# An antibody Fv against an integrase SAM-like N-terminal domain

## The starting design

The starting design is an antibody Fv set against a largely helical surface of an integrase SAM-like N-terminal domain-containing protein from Gammaproteobacteria. All structures and effects here are predictions, and none rests on measured binding.

Target: MPRSPFLESVRLELRTKRYSIRTEKSYLFWIKSYILFNDKKHPEQMGNQEVERFLNHLAVNKQVSSATQNQALCALIFYIAM

Starting design: VH: EVQLVESGGGLVKPGGSLKLSCTASGFTFSSYGMSWVRQTPEKRLEWVAFINIDGSEKYYPDTVKGRFTISRDNAENTLYLQMSSLKSEDTAIYYCARVRHDLLNYWGLGTTLTVSS VL: DIQMTQSPSSLSASLGGRVTITCKASQDIGLGLAWYQHKPGKGPRLLIHYTKFPFPGIPSRFSGSGSGRDYSFSISNLEPEDVATYYCLQYNSGNSFGAGTKLELK

Predicted complex (target, then binder):
Amino acid sequence: MPRSPFLESVRLELRTKRYSIRTEKSYLFWIKSYILFNDKKHPEQMGNQEVERFLNHLAVNKQVSSATQNQALCALIFYIAM
Amino acid sequence: EVQLVESGGGLVKPGGSLKLSCTASGFTFSSYGMSWVRQTPEKRLEWVAFINIDGSEKYYPDTVKGRFTISRDNAENTLYLQMSSLKSEDTAIYYCARVRHDLLNYWGLGTTLTVSS
Amino acid sequence: DIQMTQSPSSLSASLGGRVTITCKASQDIGLGLAWYQHKPGKGPRLLIHYTKFPFPGIPSRFSGSGSGRDYSFSISNLEPEDVATYYCLQYNSGNSFGAGTKLELK
């Protein structure tokens, strides 16, 4: 399957900013998960409501720890600030 | 670096019309929604228009709806605000701003509109 | 429409000091709150987004916190360059700005 142009641009930005390989893998995982969760919207059309719904989904449906949810939030904030 | 430069402000009499422009550089313009925000003489910030990436969706507050039209030319990296039926309360500094995830993350320097007889 | 009540409208503080500005939303806005610095002749500068995260390039002396309807913004180690008007913005549903807080140095 071809790579997402949006995920490839994120990978390049992380490498340009010299993030560790461990952080790169974690951020790409969370950003990909966020995009797939909202699979009916183009990433540039997503907003704060999509962030809130995804974080709530992690807490309520996936029952992740607060530390894991914060990990996801940090990845999304990096992506959004790009 | 992201740069947004507004132009087209000036002095207009009530009932008049004016078109503002905002030229973008340092980013892929067609990948971002854009907004116009104005600062009144009382220093309040007021959102006045939003346009999505391809111009298929445009939104306005009731205070300007029907009088202002936002548009964009993605080939020229330019955002526009066509204003008509101008009133004294439209006097403000007008800023264009880049939108990402509903947030206004970079703003221009502003262009001043004065509506006065 | 979500209304933002920003306090105080103005304040005066000493160099090296600390100030705190608050915004209260008319309904729950979750993470969707930002803080801006505005100086005459310049565009607003985004300082804090998603309630507490500094925008890239913003010094750590600027901080934000809050949840639900109640949000705070602080500047520590005040510098002369911090003389400005500060605004909150909610972007959870549409865009609504606080009325602004003018910061002056004593």

Numbering is sequential along each chain, and binder residues are marked VH or VL. In CDR-H3, VH Arg100 hydrogen-bonds to the target backbone at Tyr79 and Ile80, VH His101 to target Tyr34, and VH Asp102 to the backbone of target Asn48. In CDR-L2, VL Tyr50, Phe53 and Phe55 cover a hydrophobic patch formed by target Val51, Leu73, Ile77, Ile80 and Ala81. CDR-L1 and CDR-L3 meet the polar target residues Asn48, Gln49 and Glu52.

## Around the CDR2 loops

The VL Thr51Ile mutant looks like an improvement in predicted binding and is carried forward. Neither side chain holds a contact with the target, and neighbouring VL Tyr50 loses touch with target Val51, so the contacts do not explain the gain.

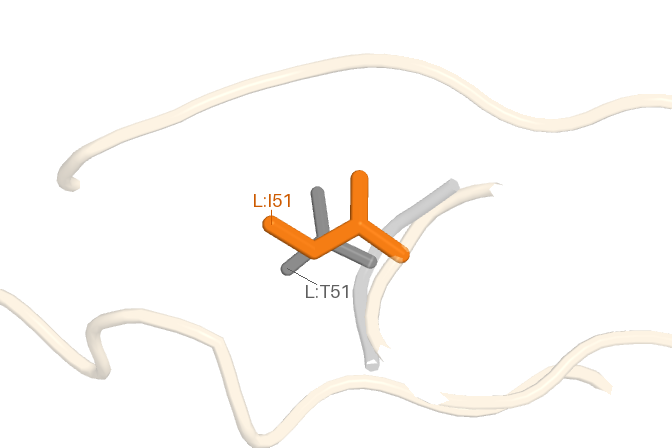
VL Thr51Ile, with no target residue near enough to draw; close-ups show the old side chain gray, the new one orange and target residues blue. Dashes in these pictures mark polar contacts in a single prediction; the text goes by what most predictions agree on, which may be fewer bonds.

VH Ile53His + VL Phe53Tyr is predicted to be about equivalent to the best design so far and is not kept. The histidine rests against target Glu44, as the isoleucine does. The tyrosine retains target Leu73 and Ile77 but loses Cys74, and its hydroxyl finds no hydrogen bond on the target.

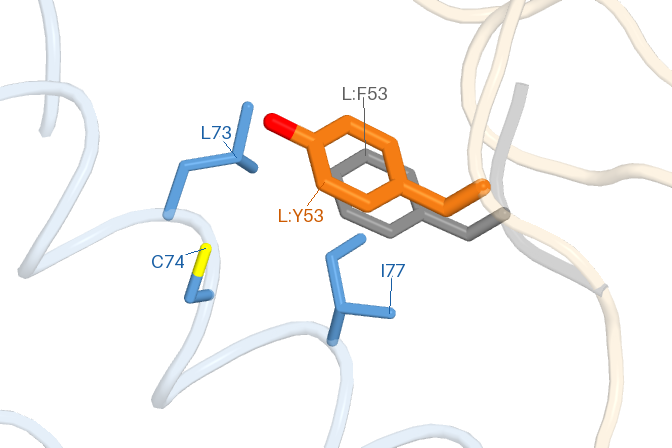
VL Phe53Tyr with target Leu73, Cys74 and Ile77.

VH Asp102Lys + VL Tyr50Pro is predicted to bind far more weakly than the best design so far. The lysine gives up the aspartate's contact with target Gly47 and its hydrogen bond to the Asn48 backbone, while the small proline reaches target Ile77 but not Ile80. New hydrogen bonds from VH Tyr32 and Arg98 to the target Met82 backbone apparently cannot compensate.

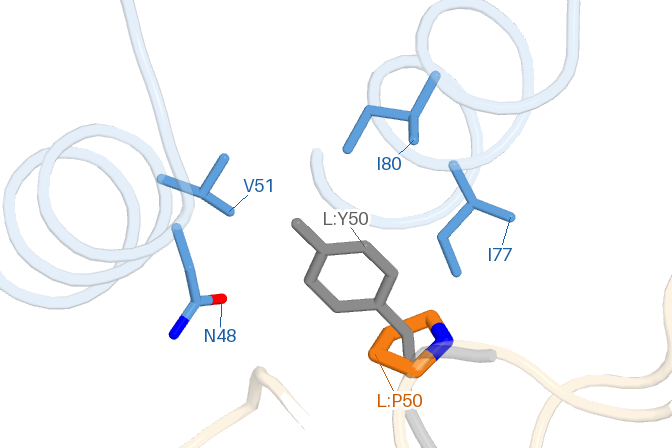
VL Tyr50Pro with target Asn48, Val51, Ile77 and Ile80.

The VH Ile53Lys + Glu57His mutant looks like a large step backward in the predictions. The lysine lies against target Glu44 without forming a salt bridge, and VH position 57 stays clear of the target. VL Phe55 loses target Ala81, but the contacts hardly account for so large a drop.

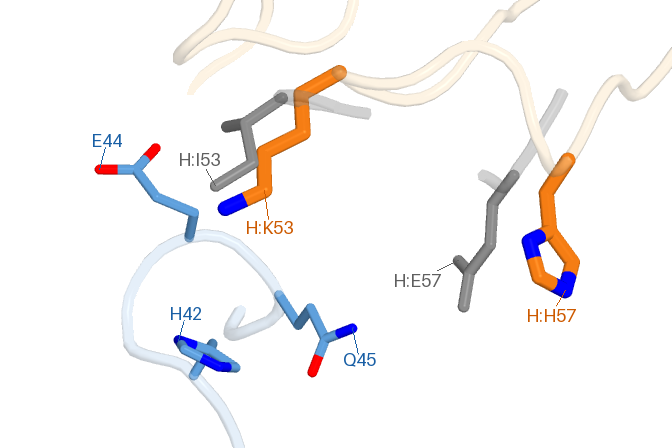
VH Ile53Lys + Glu57His with target His42, Glu44 and Gln45.

## The CDR3 loops and CDR-L1

VH Arg100Ile + VL Ile29Lys + VL Gly30Asn is predicted to be far weaker than the best design so far. The mutant has no reliable modelled pose, so its contacts are unknown. The original VL residues only graze target Glu52, whereas the arginine makes backbone hydrogen bonds that an isoleucine side chain cannot, making it the likelier, though unproven, cause.

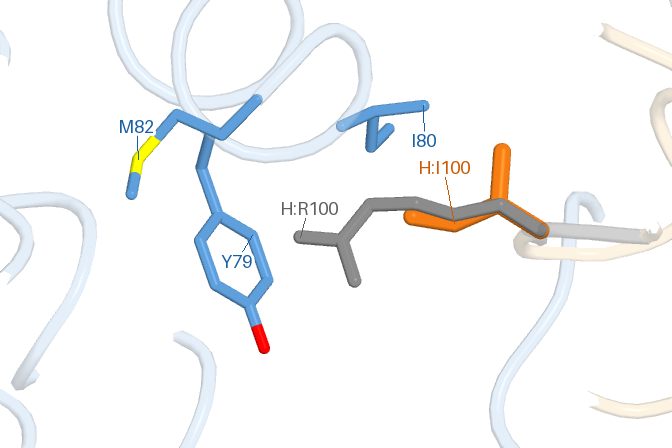
VH Arg100Ile, laid onto the earlier design's pose, with target Tyr79, Ile80 and Met82.

VH Arg98Val + Arg100Asn is also expected to bind far more weakly. The valine loses a marginal contact with target Met82. The asparagine keeps a hydrogen bond to the target Ile80 backbone, but neither the bond to Tyr79 nor the packing against Ile80, probably because it is too short.

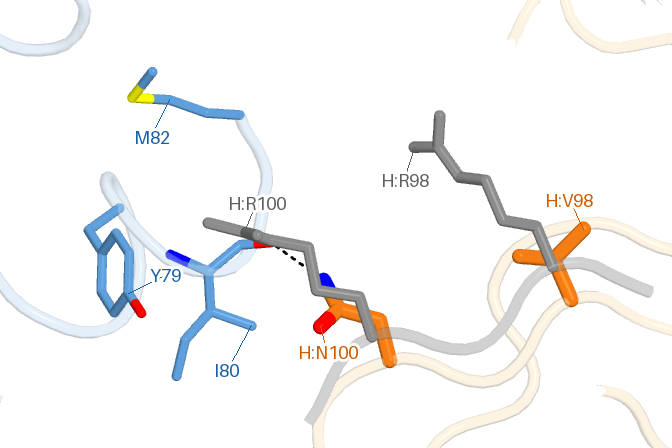
VH Arg98Val + Arg100Asn with target Tyr79, Ile80 and Met82.

The VL Asn92Lys + Gly94Leu mutant looks like a predicted improvement, and both mutations are kept. VL position 92 trades a hydrogen bond to target Asn48 for a salt bridge with target Glu52, while position 94 remains away from the target. The charge pairing plausibly explains the gain, although it is not tested alone.

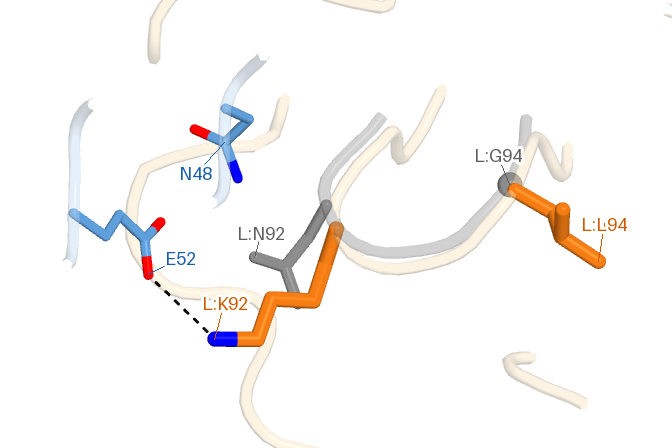
VL Asn92Lys + Gly94Leu with target Asn48 and Glu52.

VH Arg100Lys + VL Ile29Met + VL Tyr50Phe is predicted to be weaker than the best design so far. The lysine still touches target Ile80 and bonds to the Tyr79 backbone, but loses the bond to Ile80. The phenylalanine keeps target Ile77 and Ile80 but not Val51, and the methionine, like the isoleucine, only brushes target Glu52. Even conservative changes here appear to thin the interface.

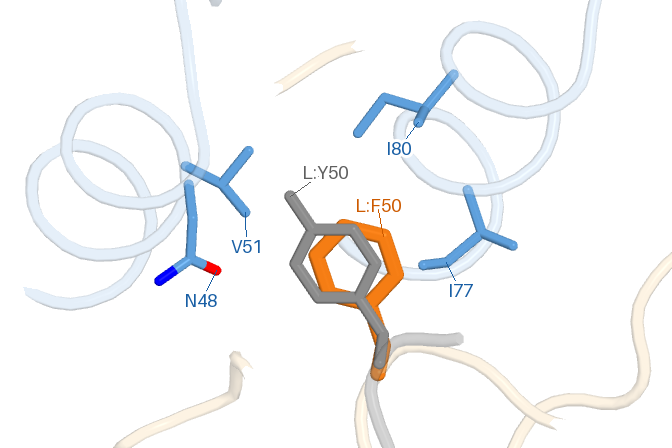
VL Tyr50Phe with target Asn48, Val51, Ile77 and Ile80.

## The VH rim and the hydrophobic patch

VH Gly55Ser + Lys58Ile + Leu104Met is predicted to bind more strongly and becomes the best design so far. None of these positions engages the target consistently, before or after. An indirect effect on loop shape is possible, but the contacts offer no explanation.

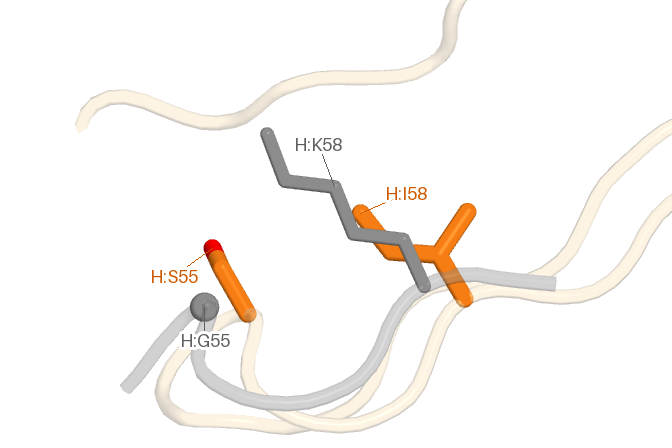
VH Gly55Ser + Lys58Ile, with no target residue near enough to draw.

The VL Phe53Pro + Phe55Thr mutant looks like a large step backward for predicted binding. The phenylalanine at VL position 53 spans target Leu73, Cys74 and Ile77, whereas proline reaches only Ile77; the threonine still meets target Ala81. Although VL His49 gains contacts with target Ile77 and Ile80, removing the aromatic rings probably leaves the patch poorly covered.

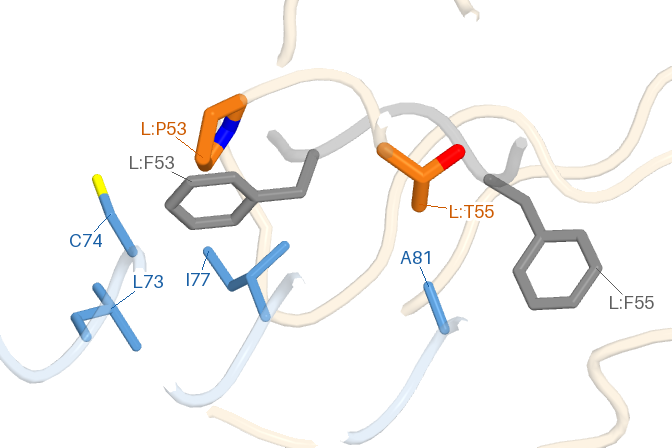
VL Phe53Pro + Phe55Thr with target Leu73, Cys74, Ile77 and Ala81.

VH Ser31Ile + VL Tyr50Arg is predicted to be far weaker than the best design so far. VH position 31 only skims target Glu44 either way. The arginine hydrogen-bonds to target Asn48 and keeps Ile77 and Ile80, but loses Val51 and brings a charge to a hydrophobic surface. CDR-H3 also appears disturbed, as VH His101 loses its hydrogen bond to target Tyr34.

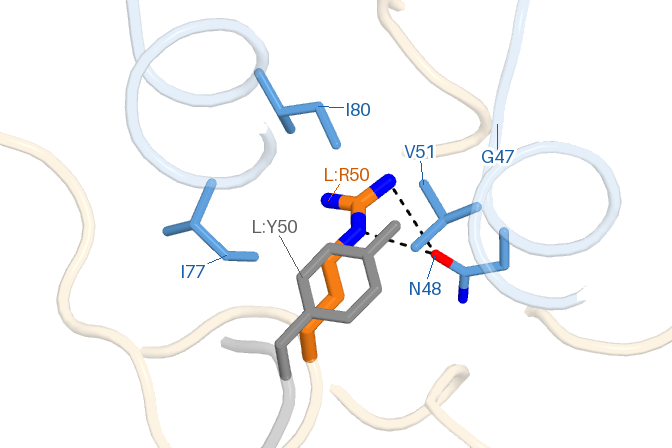
VL Tyr50Arg with target Asn48, Val51, Ile77 and Ile80.

VH Ser31Gly + Asn52Leu is expected to bind more weakly. The glycine, like the serine, scarcely meets target Glu44. The leucine sits more closely against target Gln45 than the asparagine does, but VH Ile53 loses its own contact there, so one nonpolar contact seems merely to replace another on a polar residue.

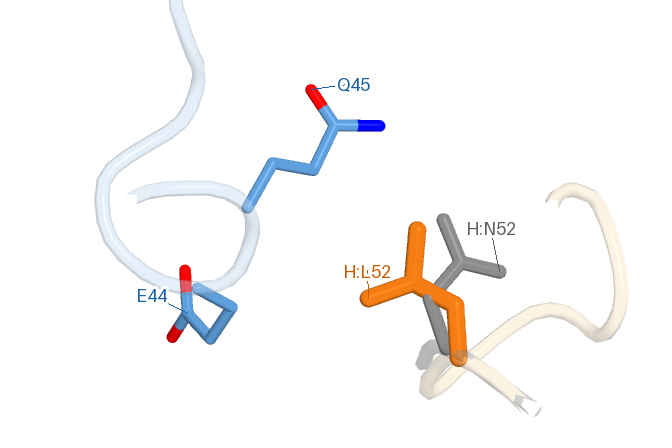
VH Asn52Leu with target Glu44 and Gln45.

The VL Ile29Tyr + Tyr50Ile mutant looks like a large predicted setback. VL position 29 loses its faint contact with target Glu52, and the isoleucine at position 50 reaches target Ile77 but neither Val51 nor Ile80. Hydrophobicity alone seems insufficient here without the breadth of a ring.

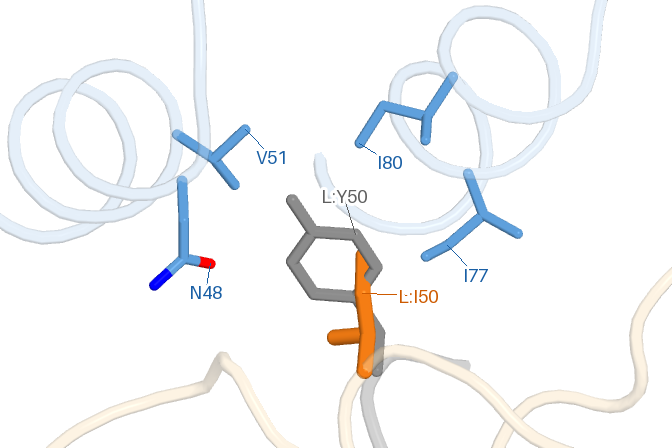
VL Tyr50Ile with target Asn48, Val51, Ile77 and Ile80.

## CDR-H3 and CDR-H1

VH Tyr32His + Leu103Ile is predicted to be stronger than the best design so far and replaces it. VH position 32 has no lasting target contact with either side chain. The isoleucine just reaches target Ile80, which the leucine does not, but so light a touch explains little.

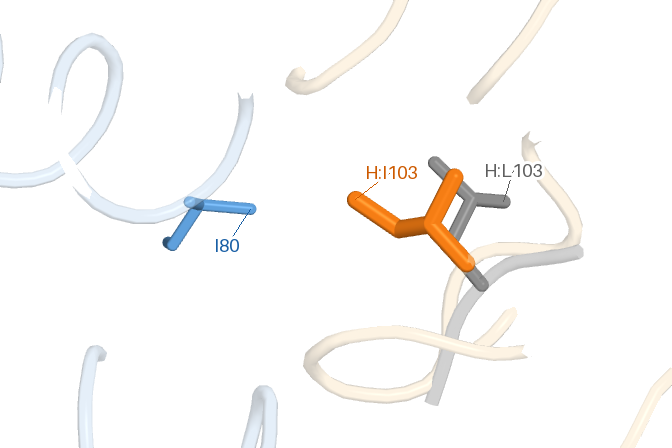
VH Leu103Ile with target Ile80.

VH Asp102Lys + Ile103Val is predicted to bind far more weakly and is discarded. The lysine stays against target Gly47 but again lacks the hydrogen bond to the Asn48 backbone, and the valine falls short of target Ile80. VH Arg100 gains a salt bridge with target Glu44, while VH Ile53 and Asp54 lose target Gln45. Both Asp102Lys mutants fare poorly, suggesting that the aspartate matters.

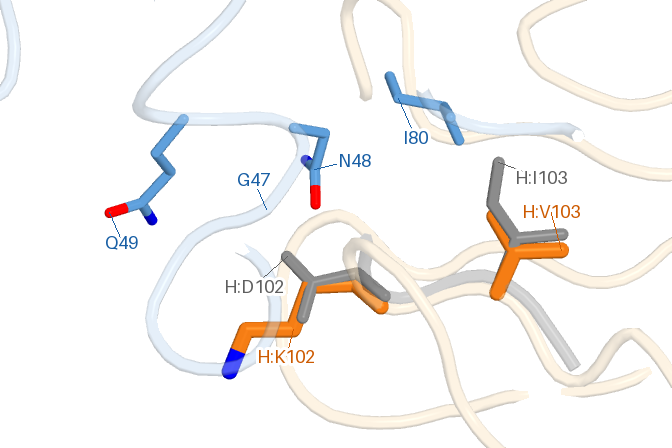
VH Asp102Lys + Ile103Val with target Gly47, Asn48, Gln49 and Ile80.

## The overall best design

The best design carries VH Tyr32His + Gly55Ser + Lys58Ile + Leu103Ile + Leu104Met and VL Thr51Ile + Asn92Lys + Gly94Leu. It is predicted to bind far better than the starting design, and its interface is modelled with confidence.

Final design: VH: EVQLVESGGGLVKPGGSLKLSCTASGFTFSSHGMSWVRQTPEKRLEWVAFINIDSSEIYYPDTVKGRFTISRDNAENTLYLQMSSLKSEDTAIYYCARVRHDIMNYWGLGTTLTVSS VL: DIQMTQSPSSLSASLGGRVTITCKASQDIGLGLAWYQHKPGKGPRLLIHYIKFPFPGIPSRFSGSGSGRDYSFSISNLEPEDVATYYCLQYKSLNSFGAGTKLELK

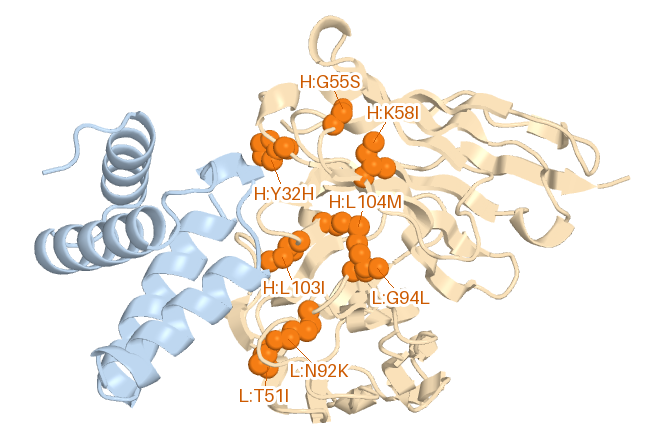
The final complex, with the target pale blue, the binder pale orange and side chains that differ from the start as orange spheres.

## What the target wants from a binder

The predictions favor broad aromatic side chains over the target's hydrophobic patch: tyrosine at VL 50 against Val51, Ile77 and Ile80, and phenylalanine at VL 53 and 55 against Leu73, Cys74, Ile77 and Ala81. Tyrosine appears tolerated at VL 53.

They also favor precise hydrogen bonding from CDR-H3, with VH Arg100 reaching the target backbone at Tyr79, Ile80 and Met82, VH His101 bonding to target Tyr34, and VH Asp102 to the target Asn48 backbone. At the rim, VL Lys92 pairs with target Glu52, and VH Ser31 and Asp54 hydrogen-bond to target Glu44 and Gln45, respectively.

The predictions argue against replacing VH Arg100, reversing the charge of VH Asp102, or putting small or charged residues in place of the CDR-L2 rings, although each such change is tested only alongside others. Most retained mutations make little or no target contact, so the predictions favor preserving the central contacts and varying the residues around them.